Designing a minibinder for a serine aminopeptidase S33 domain protein

The target is a serine aminopeptidase S33 domain-containing protein from the Cyanobacteriota/Melainabacteria group.

Target sequence: MIEKSAIVYIIDGAGGSGFTPLVLKRALTGEPYEVKHFRWGTGYMRIINDLTNRENLLAKSKQLTSEITKYKKFNPNRKIYIVAKSAGTAVALNALADLPENCVHRVILMSPAVSPSYPLLNSLRAVRHDVVSFCSAADLLFLHVGTSIFGTADGIRGVSAGLKGFTRPDDDALSKQYSKLHEVHWEPSMMKLLHFGDHSGNSMPLFVKKYIVPLLLNDELATENELVNERQ

Starting binder sequence: NEELKEEAKEMIEMFEEMLNDEDYSSEFEGDDDVSDLVISLASFFLPDSDSDDAKKLTKIIKKYPGKINPSQFIPFLKLIFLIKKLN

This is the structural model for those sequences.
Amino acid sequence: MIEKSAIVYIIDGAGGSGFTPLVLKRALTGEPYEVKHFRWGTGYMRIINDLTNRENLLAKSKQLTSEITKYKKFNPNRKIYIVAKSAGTAVALNALADLPENCVHRVILMSPAVSPSYPLLNSLRAVRHDVVSFCSAADLLFLHVGTSIFGTADGIRGVSAGLKGFTRPDDDALSKQYSKLHEVHWEPSMMKLLHFGDHSGNSMPLFVKKYIVPLLLNDELATENELVNERQ
Amino acid sequence: NEELKEEAKEMIEMFEEMLNDEDYSSEFEGDDDVSDLVISLASFFLPDSDSDDAKKLTKIIKKYPGKINPSQFIPFLKLIFLIKKLN
């Protein structure tokens, strides 16, 4: 009987495939981690609706805030992690902006489908350790074409933060909070993990085991640089 | 190379679990055209005699016709070519 030490909230993309939550559940089997797949979309046939339905997205963000707040109240010593993918990153970032300072331990963003100009300040304030964002300039089908035509999940037409990363402010005071934001850009060496820079790459089991799981376990790796050193 | 062998087995197990599980399949609608394309690609690149993994994958995708959704297409394609490369 092992007492849980943490919870991982997983927010999949629009229309979600179930692949990402399953990979993470299997990879965390045997760890004292509770895994919670937070469902927010309306089904696969509704991918376009999920990307354009801002009312539903905002309502689900408020629901996530409420669930995390309640969890923290009843489990104040447990670490809270969020892993969000694609349009699910908008749900997670909106929810974080309404959470107390340092409420969540670490956030992992996989191919964020929000604009590079998404205002991260309040979301970053809610995170104790850091936000690690995985992005790829090669993710052209979904993060460039889709967001240019239908807009990002935060409603701005153009490329997404999952393609180009987030825009950092010039203001020194705001820049200090952005020190919690670490960006991992796809590179060709990741192809050996079946990550070809494509939208599914961050969810491939081998990539998850080598890049994502260490960030959740904390005892093994603390920064992007430590993850890169495993490659040598 | 050992890691890639484990990856292939892991993905086969995951796809079987996803396609067989009513809770997962009720959340994710399949697509007939995508499923037919995956079946065709697997039949062309992975004849039943190539390996146990090829036989298992082919059996799984044929057992669940129409259950593969478009977001699973690229992972299935990666798995087909991985099994082919390993054999």

All structures and binding effects described here are predicted by computation, not measured in a laboratory.

Step 1. The binder receives M11F, E17D and E27I. M11, in its first helix, rests on target M204 and P205. E17 touches target L22 and forms a salt bridge with R26, while E27 pairs with target R39. Predicted binding is much weaker than for the starting design, which remains the current lead. The variant has no reliable placement, so neither the added bulk nor the altered acids can be singled out.

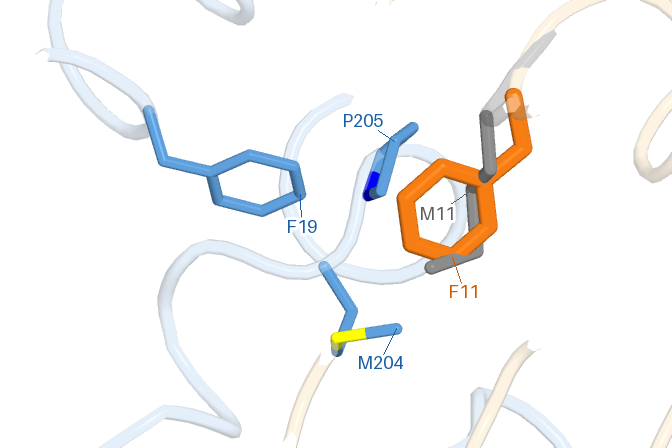
M11F, overlaid on the earlier pose, near target F19, M204 and P205, with the old side chain gray, the new one orange and target residues blue. Only one of the repeated predictions is pictured each time, with dashes for its possible hydrogen bonds; the text counts only contacts that most of the models share.

Step 2. The edits are E7I, E27K and P70Y. E7 lies against target L194, P205 and L206 and hydrogen-bonds to the L206 backbone, E27 pairs with target R39, and P70 has no steady partner. Predicted affinity falls. I7 keeps only L206, and K27 puts a positive charge beside R39. These costs probably outweigh Y70's new packing on target M45 and I47.

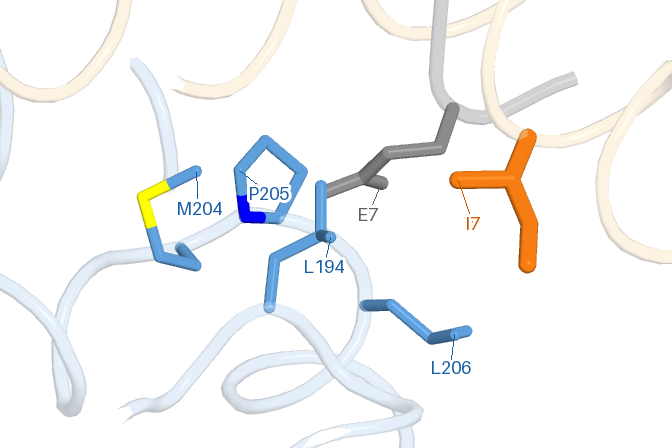
E7I beside target L194, M204, P205 and L206.

Step 3. E3R, E7L and E27Q replace glutamates that contact target K210, the L194/P205/L206 patch and R39, respectively. The variant is predicted to bind far worse and finds no dependable pose. Removing acids that face basic target residues is a plausible cause, though the leucine may contribute.

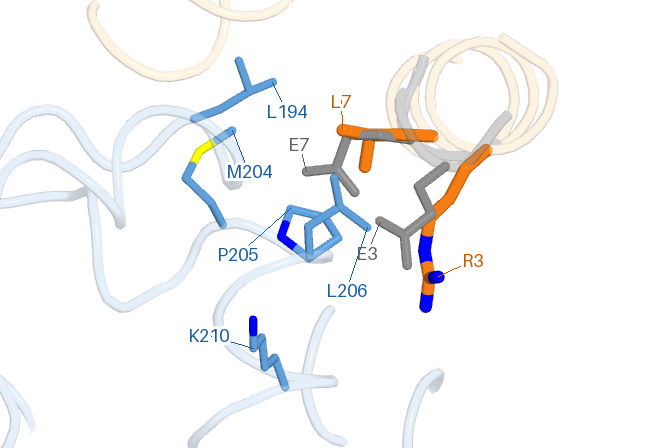
E7L and E3R with target L194, M204, P205, L206 and K210.

Step 4. K62H changes a residue in helix 4 with no steady target contact, and I74M one in helix 5 that only grazes target D198 and S200. The pair is predicted to be advantageous, and the variant becomes the current lead. Neither position gains a partner, although binder Q72 now packs against target S17. The contacts do not clearly explain the gain.

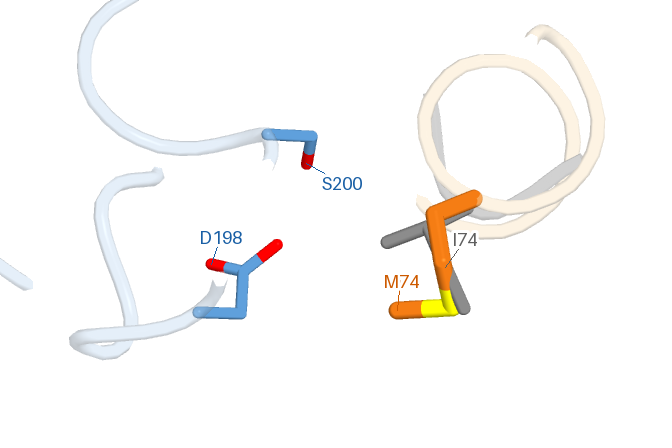
I74M near target D198 and S200.

Step 5. Next come E10Y, E13N and Y24F. E10 forms salt bridges with target R26 and K209, E13 pairs with R26, and Y24 leans on target L22. Predicted binding is about the same, and the edits are not kept. Y10 hydrogen-bonds to R26 and lies against it and P205, N13 hardly reaches R26, and F24 stays on L22. The tyrosine's contacts may compensate for the lost charge pairs.

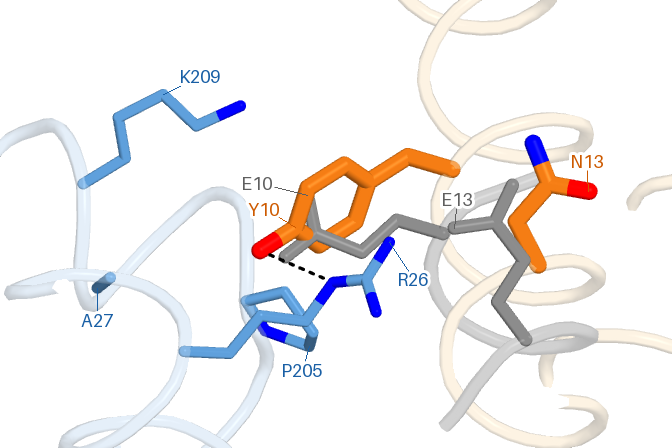
E10Y and E13N with target R26, A27, P205 and K209.

Step 6. This step combines E7W, M11F, F15L and F28S. E7 sits on the target's L194/P205/L206 patch, M11 on F19, M204 and P205, F15 on F19, and F28 along G16 to G18. Predicted affinity falls sharply. F11 and L15 keep their partners, but W7 trades L194 for K209, S28 leaves the target loop, and binder E3 and E10 lose their salt bridges. Larger rings may keep the first helix from seating well.

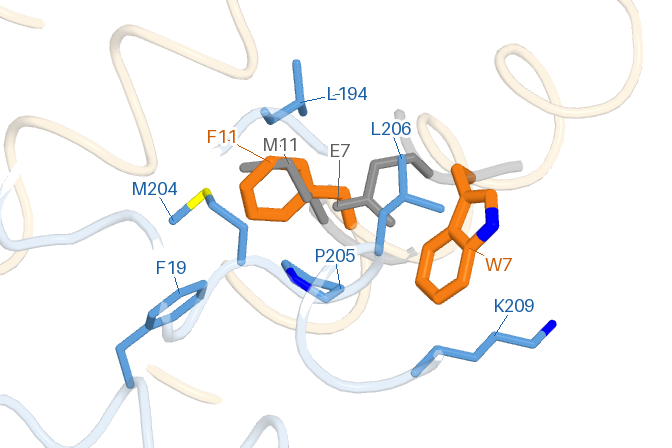
E7W and M11F against target F19, L194, M204, P205, L206 and K209.

Step 7. M11Q, M14R and E17I all alter the first helix. M11 and M14 together cover target F19, L22, V23, R26, M204 and P205, and E17 contacts L22 and R26. The set is predicted to be severely damaging, and no convincing complex forms. The likely reason is that polar groups enter a largely nonpolar patch while R26 gains a positive neighbor and loses an acidic one.

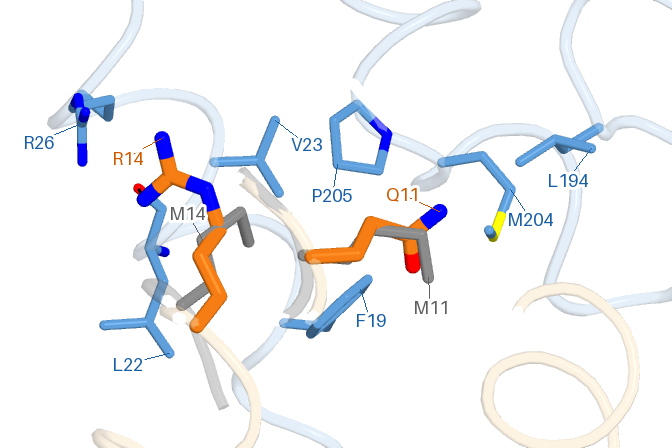
M14R and M11Q with target F19, L22, V23, R26, M204 and P205.

Step 8. The edits are E10H, M18V, E27M and Q72I. On the target, E10 pairs with R26 and K209, M18 covers G18, F19 and L22, E27 pairs with R39, and Q72 contacts S17. The combination is predicted to be tolerated but offers no gain, so the current lead stays. H10 hydrogen-bonds to R26, and the short V18 only brushes L22. M27 settles on S17 to F19 and I72 on F19, perhaps replacing the lost packing. The R39 salt bridge thus appears dispensable here.

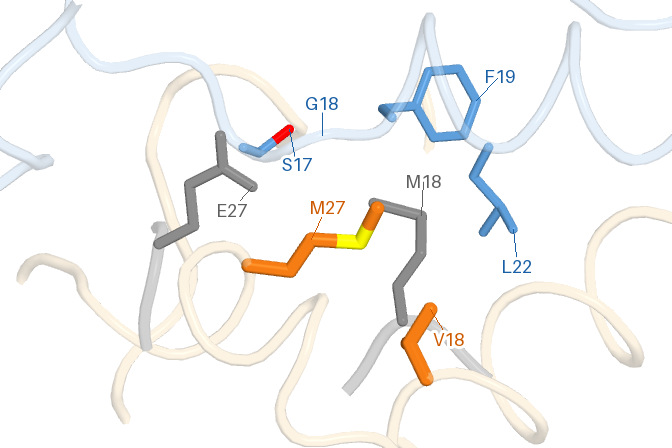
E27M and M18V near target S17, G18, F19 and L22, with the old binder overlaid on the new pose.

Step 9. E7M, M18L and Q72L go in together. E7 contacts target L194, P205 and L206, M18 covers G18, F19 and L22, and Q72 hydrogen-bonds to the target's S17 backbone. Predicted binding is stronger, and all three edits are carried forward. M7 and L18 keep their packing partners, while L72 touches both S17 and F19. Nonpolar coverage plausibly repays the hydrogen bonds lost at positions 7 and 72.

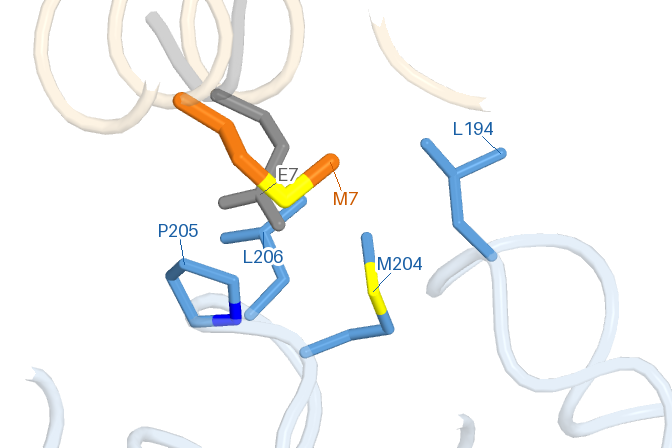
E7M against target L194, M204, P205 and L206.

Step 10. The first helix takes E3Y, L4D and M14I. E3 touches target L206 and pairs with K210, L4 skims K192 and L206, and M14 sits among F19, L22, V23 and R26. Predicted affinity rises, making this the current lead. Y3 spreads over K192, L193 and L206 and hydrogen-bonds to K210, I14 adds P205, and D4 has no steady contact. Binder N1, E6 and M7 also pick up target K192, L206 and L193, respectively, suggesting a better-seated helix.

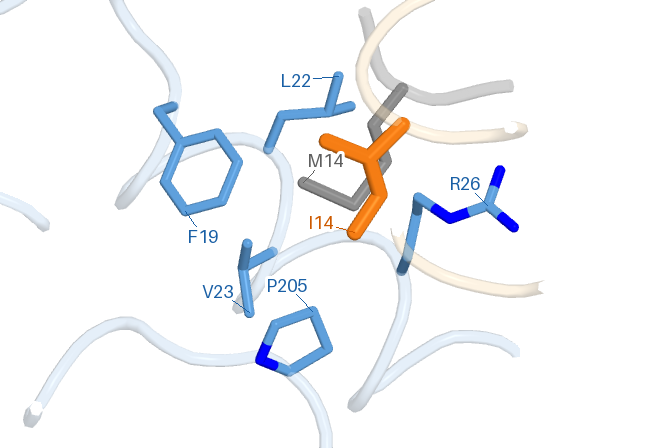
M14I among target F19, L22, V23, R26 and P205.

Step 11. I14L, L18E, Y24F and F28M follow. I14 reaches from target F19 to P205, L18 covers G18, F19 and L22, and Y24 and F28 now rest on target S17 and Y44. The edits are predicted to diminish binding. L14 loses P205, E18 keeps only L22, F24 moves to L22, and M28 has no steady partner. Thinner packing and a charge beside the nonpolar F19 may both matter.

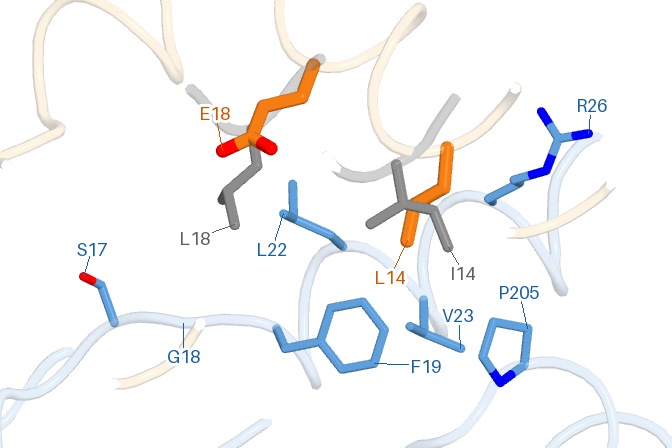
I14L and L18E with target S17, G18, F19, L22, V23, R26 and P205.

Step 12. Y3E, E10D and M74F change the tyrosine on target K192, L193, L206 and K210, the glutamate on R26 and P205, and the methionine near D198 and S200. This design is predicted to bind worse. E3 holds only L206, and the contacts binder N1, E6 and M7 gained in step 10 disappear, which suggests that Y3 supports them. D10 keeps R26 but loses P205, and F74's new contact with target F142 evidently does not compensate.

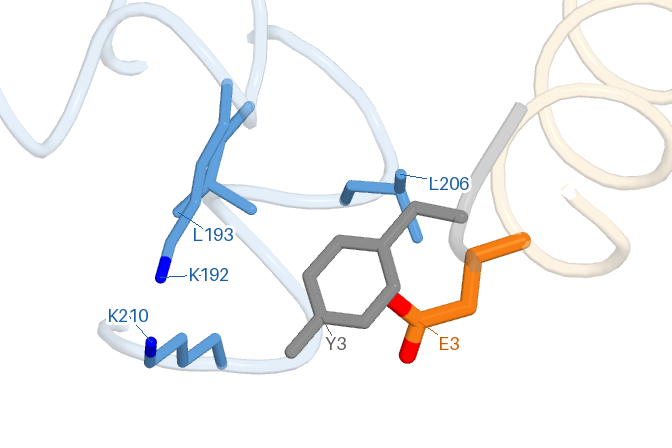
Y3E near target K192, L193, L206 and K210.

Step 13. M7L and F15L replace the methionine on target L193, L194, P205 and L206 and the phenylalanine on target F19. Predicted binding is far weaker. L15 still touches F19, but L7 loses L193, and binder N1 and Y3 pull away from K192 and L193. Methionine's unbranched reach may be important, or F15's ring may contribute more than the contacts reveal.

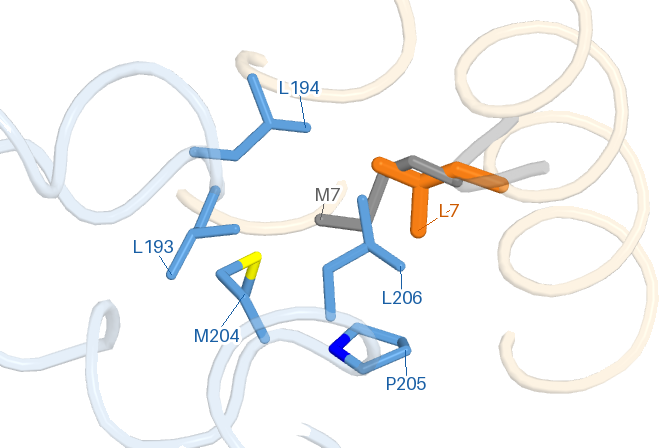
M7L against target L193, L194, M204, P205 and L206.

Step 14. The edits are Y3M, M11V and K78I. Y3 covers target K192, L193 and L206, and M11 covers M204 and P205. K78 lies along target L194, F196 and M204, pairs with D198, and hydrogen-bonds to S200 and the L194 backbone. Predicted affinity drops steeply. I78 keeps the packing but none of the polar bonds, while M3 retains only L206 and V11 only P205. Any of these losses could contribute.

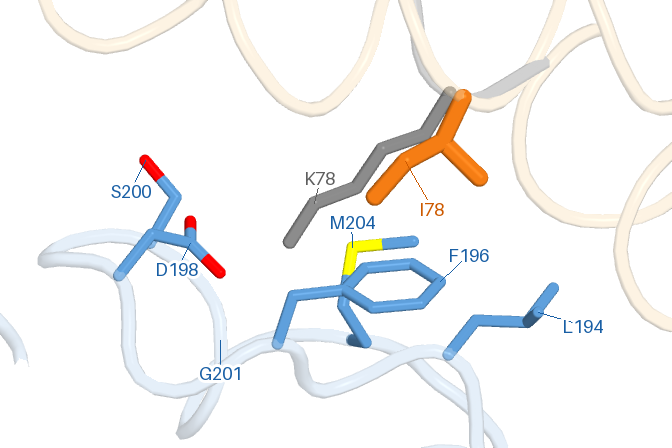
K78I with target L194, F196, D198, S200, G201 and M204.

Step 15. M7W, F15I, M74R and P75S are applied. On the target, M7 fills the patch around L194 and L206, F15 meets F19, M74 lies near D198, and P75 rests on F19, S200 and M204. The group is predicted to be highly damaging and yields no trustworthy pose. Crowding at position 7 and reduced packing around F19 are possible causes.

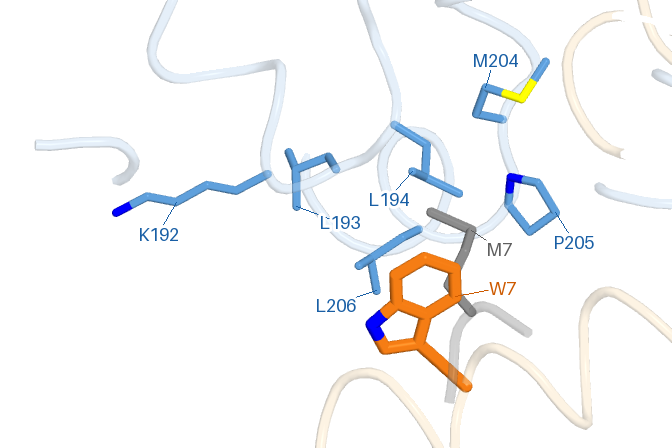
M7W with target K192, L193, L194, M204, P205 and L206.

Step 16. E10K, D23E and E27R act on the binder's acids. E10 pairs with target R26, and both D23 and E27 pair with target R39. The variant is predicted to bind much worse. The binder shifts, leaving K10 on target P188, R27 grazing L194 and L206, and E23 without a steady partner. Repulsion from the target's arginines probably drives the move.

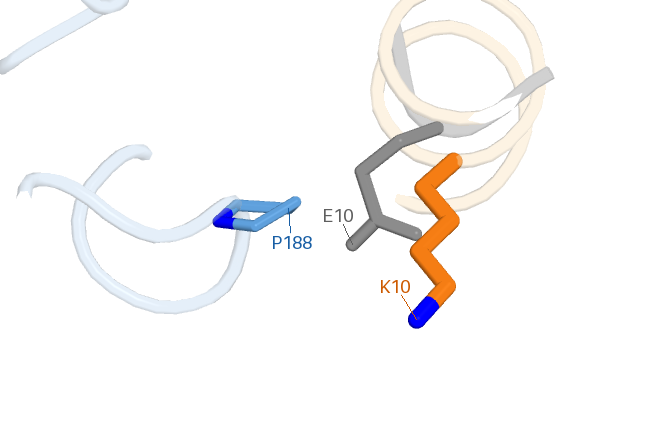
E10K near target P188, with the old binder overlaid on the new pose.

Step 17. This step makes E13D, D23Q, F28V and N87S. E13 pairs with target R26, D23 with R39, F28 rests on Y44, and the terminal N87 has no steady contact. Together they are predicted to boost binding and form the current lead. D13 keeps its salt bridge, Q23 hydrogen-bonds to and packs against R39, and S87 stays free. V28 moves to target S17 while binder E29 takes up Y44, so a better loop fit may underlie the gain.

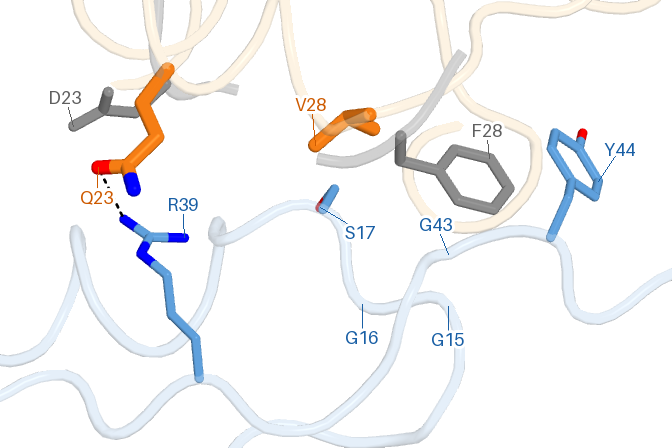
F28V and D23Q with target G15, G16, S17, R39, G43 and Y44.

Step 18. The edits are Y3M, M11I, L18W and N69F. On the target, Y3 covers K192, L193 and L206, M11 covers M204 and P205, L18 covers G18, F19 and L22, and N69 touches S17. Predicted binding is much weaker. I11 keeps its partners, but M3 makes only glancing contact, and W18 gives up G18 and F19 while hydrogen-bonding to the S17 backbone. F69 and binder Y24 and V28 all lose S17, perhaps because the tryptophan crowds that loop.

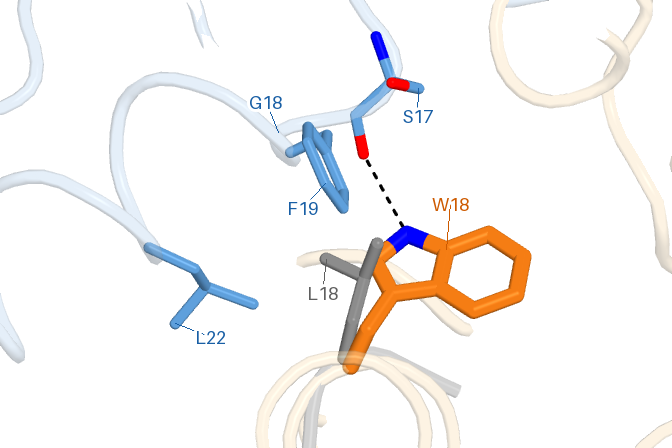
L18W near target S17, G18, F19 and L22.

The best design is the one from step 17, which carries the edits of steps 4, 9, 10 and 17. It is predicted to bind far better than the starting design, with a confidently modelled interface.

Final binder sequence: NEYDKEMAKEMIDIFEELLNDEQYSSEVEGDDDVSDLVISLASFFLPDSDSDDAKKLTKIIHKYPGKINPSLFMPFLKLIFLIKKLS

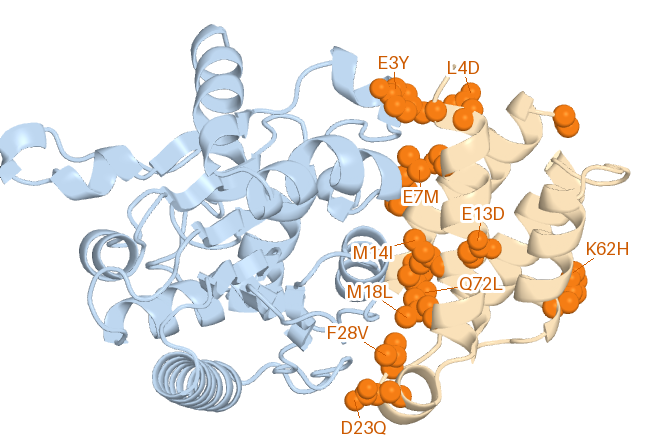
The final complex, with the target pale blue, the binder pale orange and side chains that differ from the start as orange spheres.

The predictions favor a helix laid across the target's nonpolar surface at F19, L22, V23, L193, L194 and M204 to L206. Since edits always come in groups, individual preferences are inferences. The favored binder face has tyrosine at position 3, methionine at 7 and 11, isoleucine at 14, phenylalanine at 15 and leucine at 18, with L72 and P75 also covering target F19. Every variant that replaces M11 or F15 is predicted to bind far worse.

At the edges, the predictions favor acids at binder positions 10, 13, 17 and 27 facing target R26 and R39, although some neutral replacements that make contacts of their own are tolerated. Glutamine at 23 suits R39, and valine at 28 fits beside target S17. Binder K78 is worth keeping for its combined packing and polar bonds around target L194, D198 and S200. The features to avoid are positive charges facing the target's arginines, charged or polar residues at binder positions 11, 14 and 18, large rings at 7, 11 and 18, and leucine or isoleucine at 7.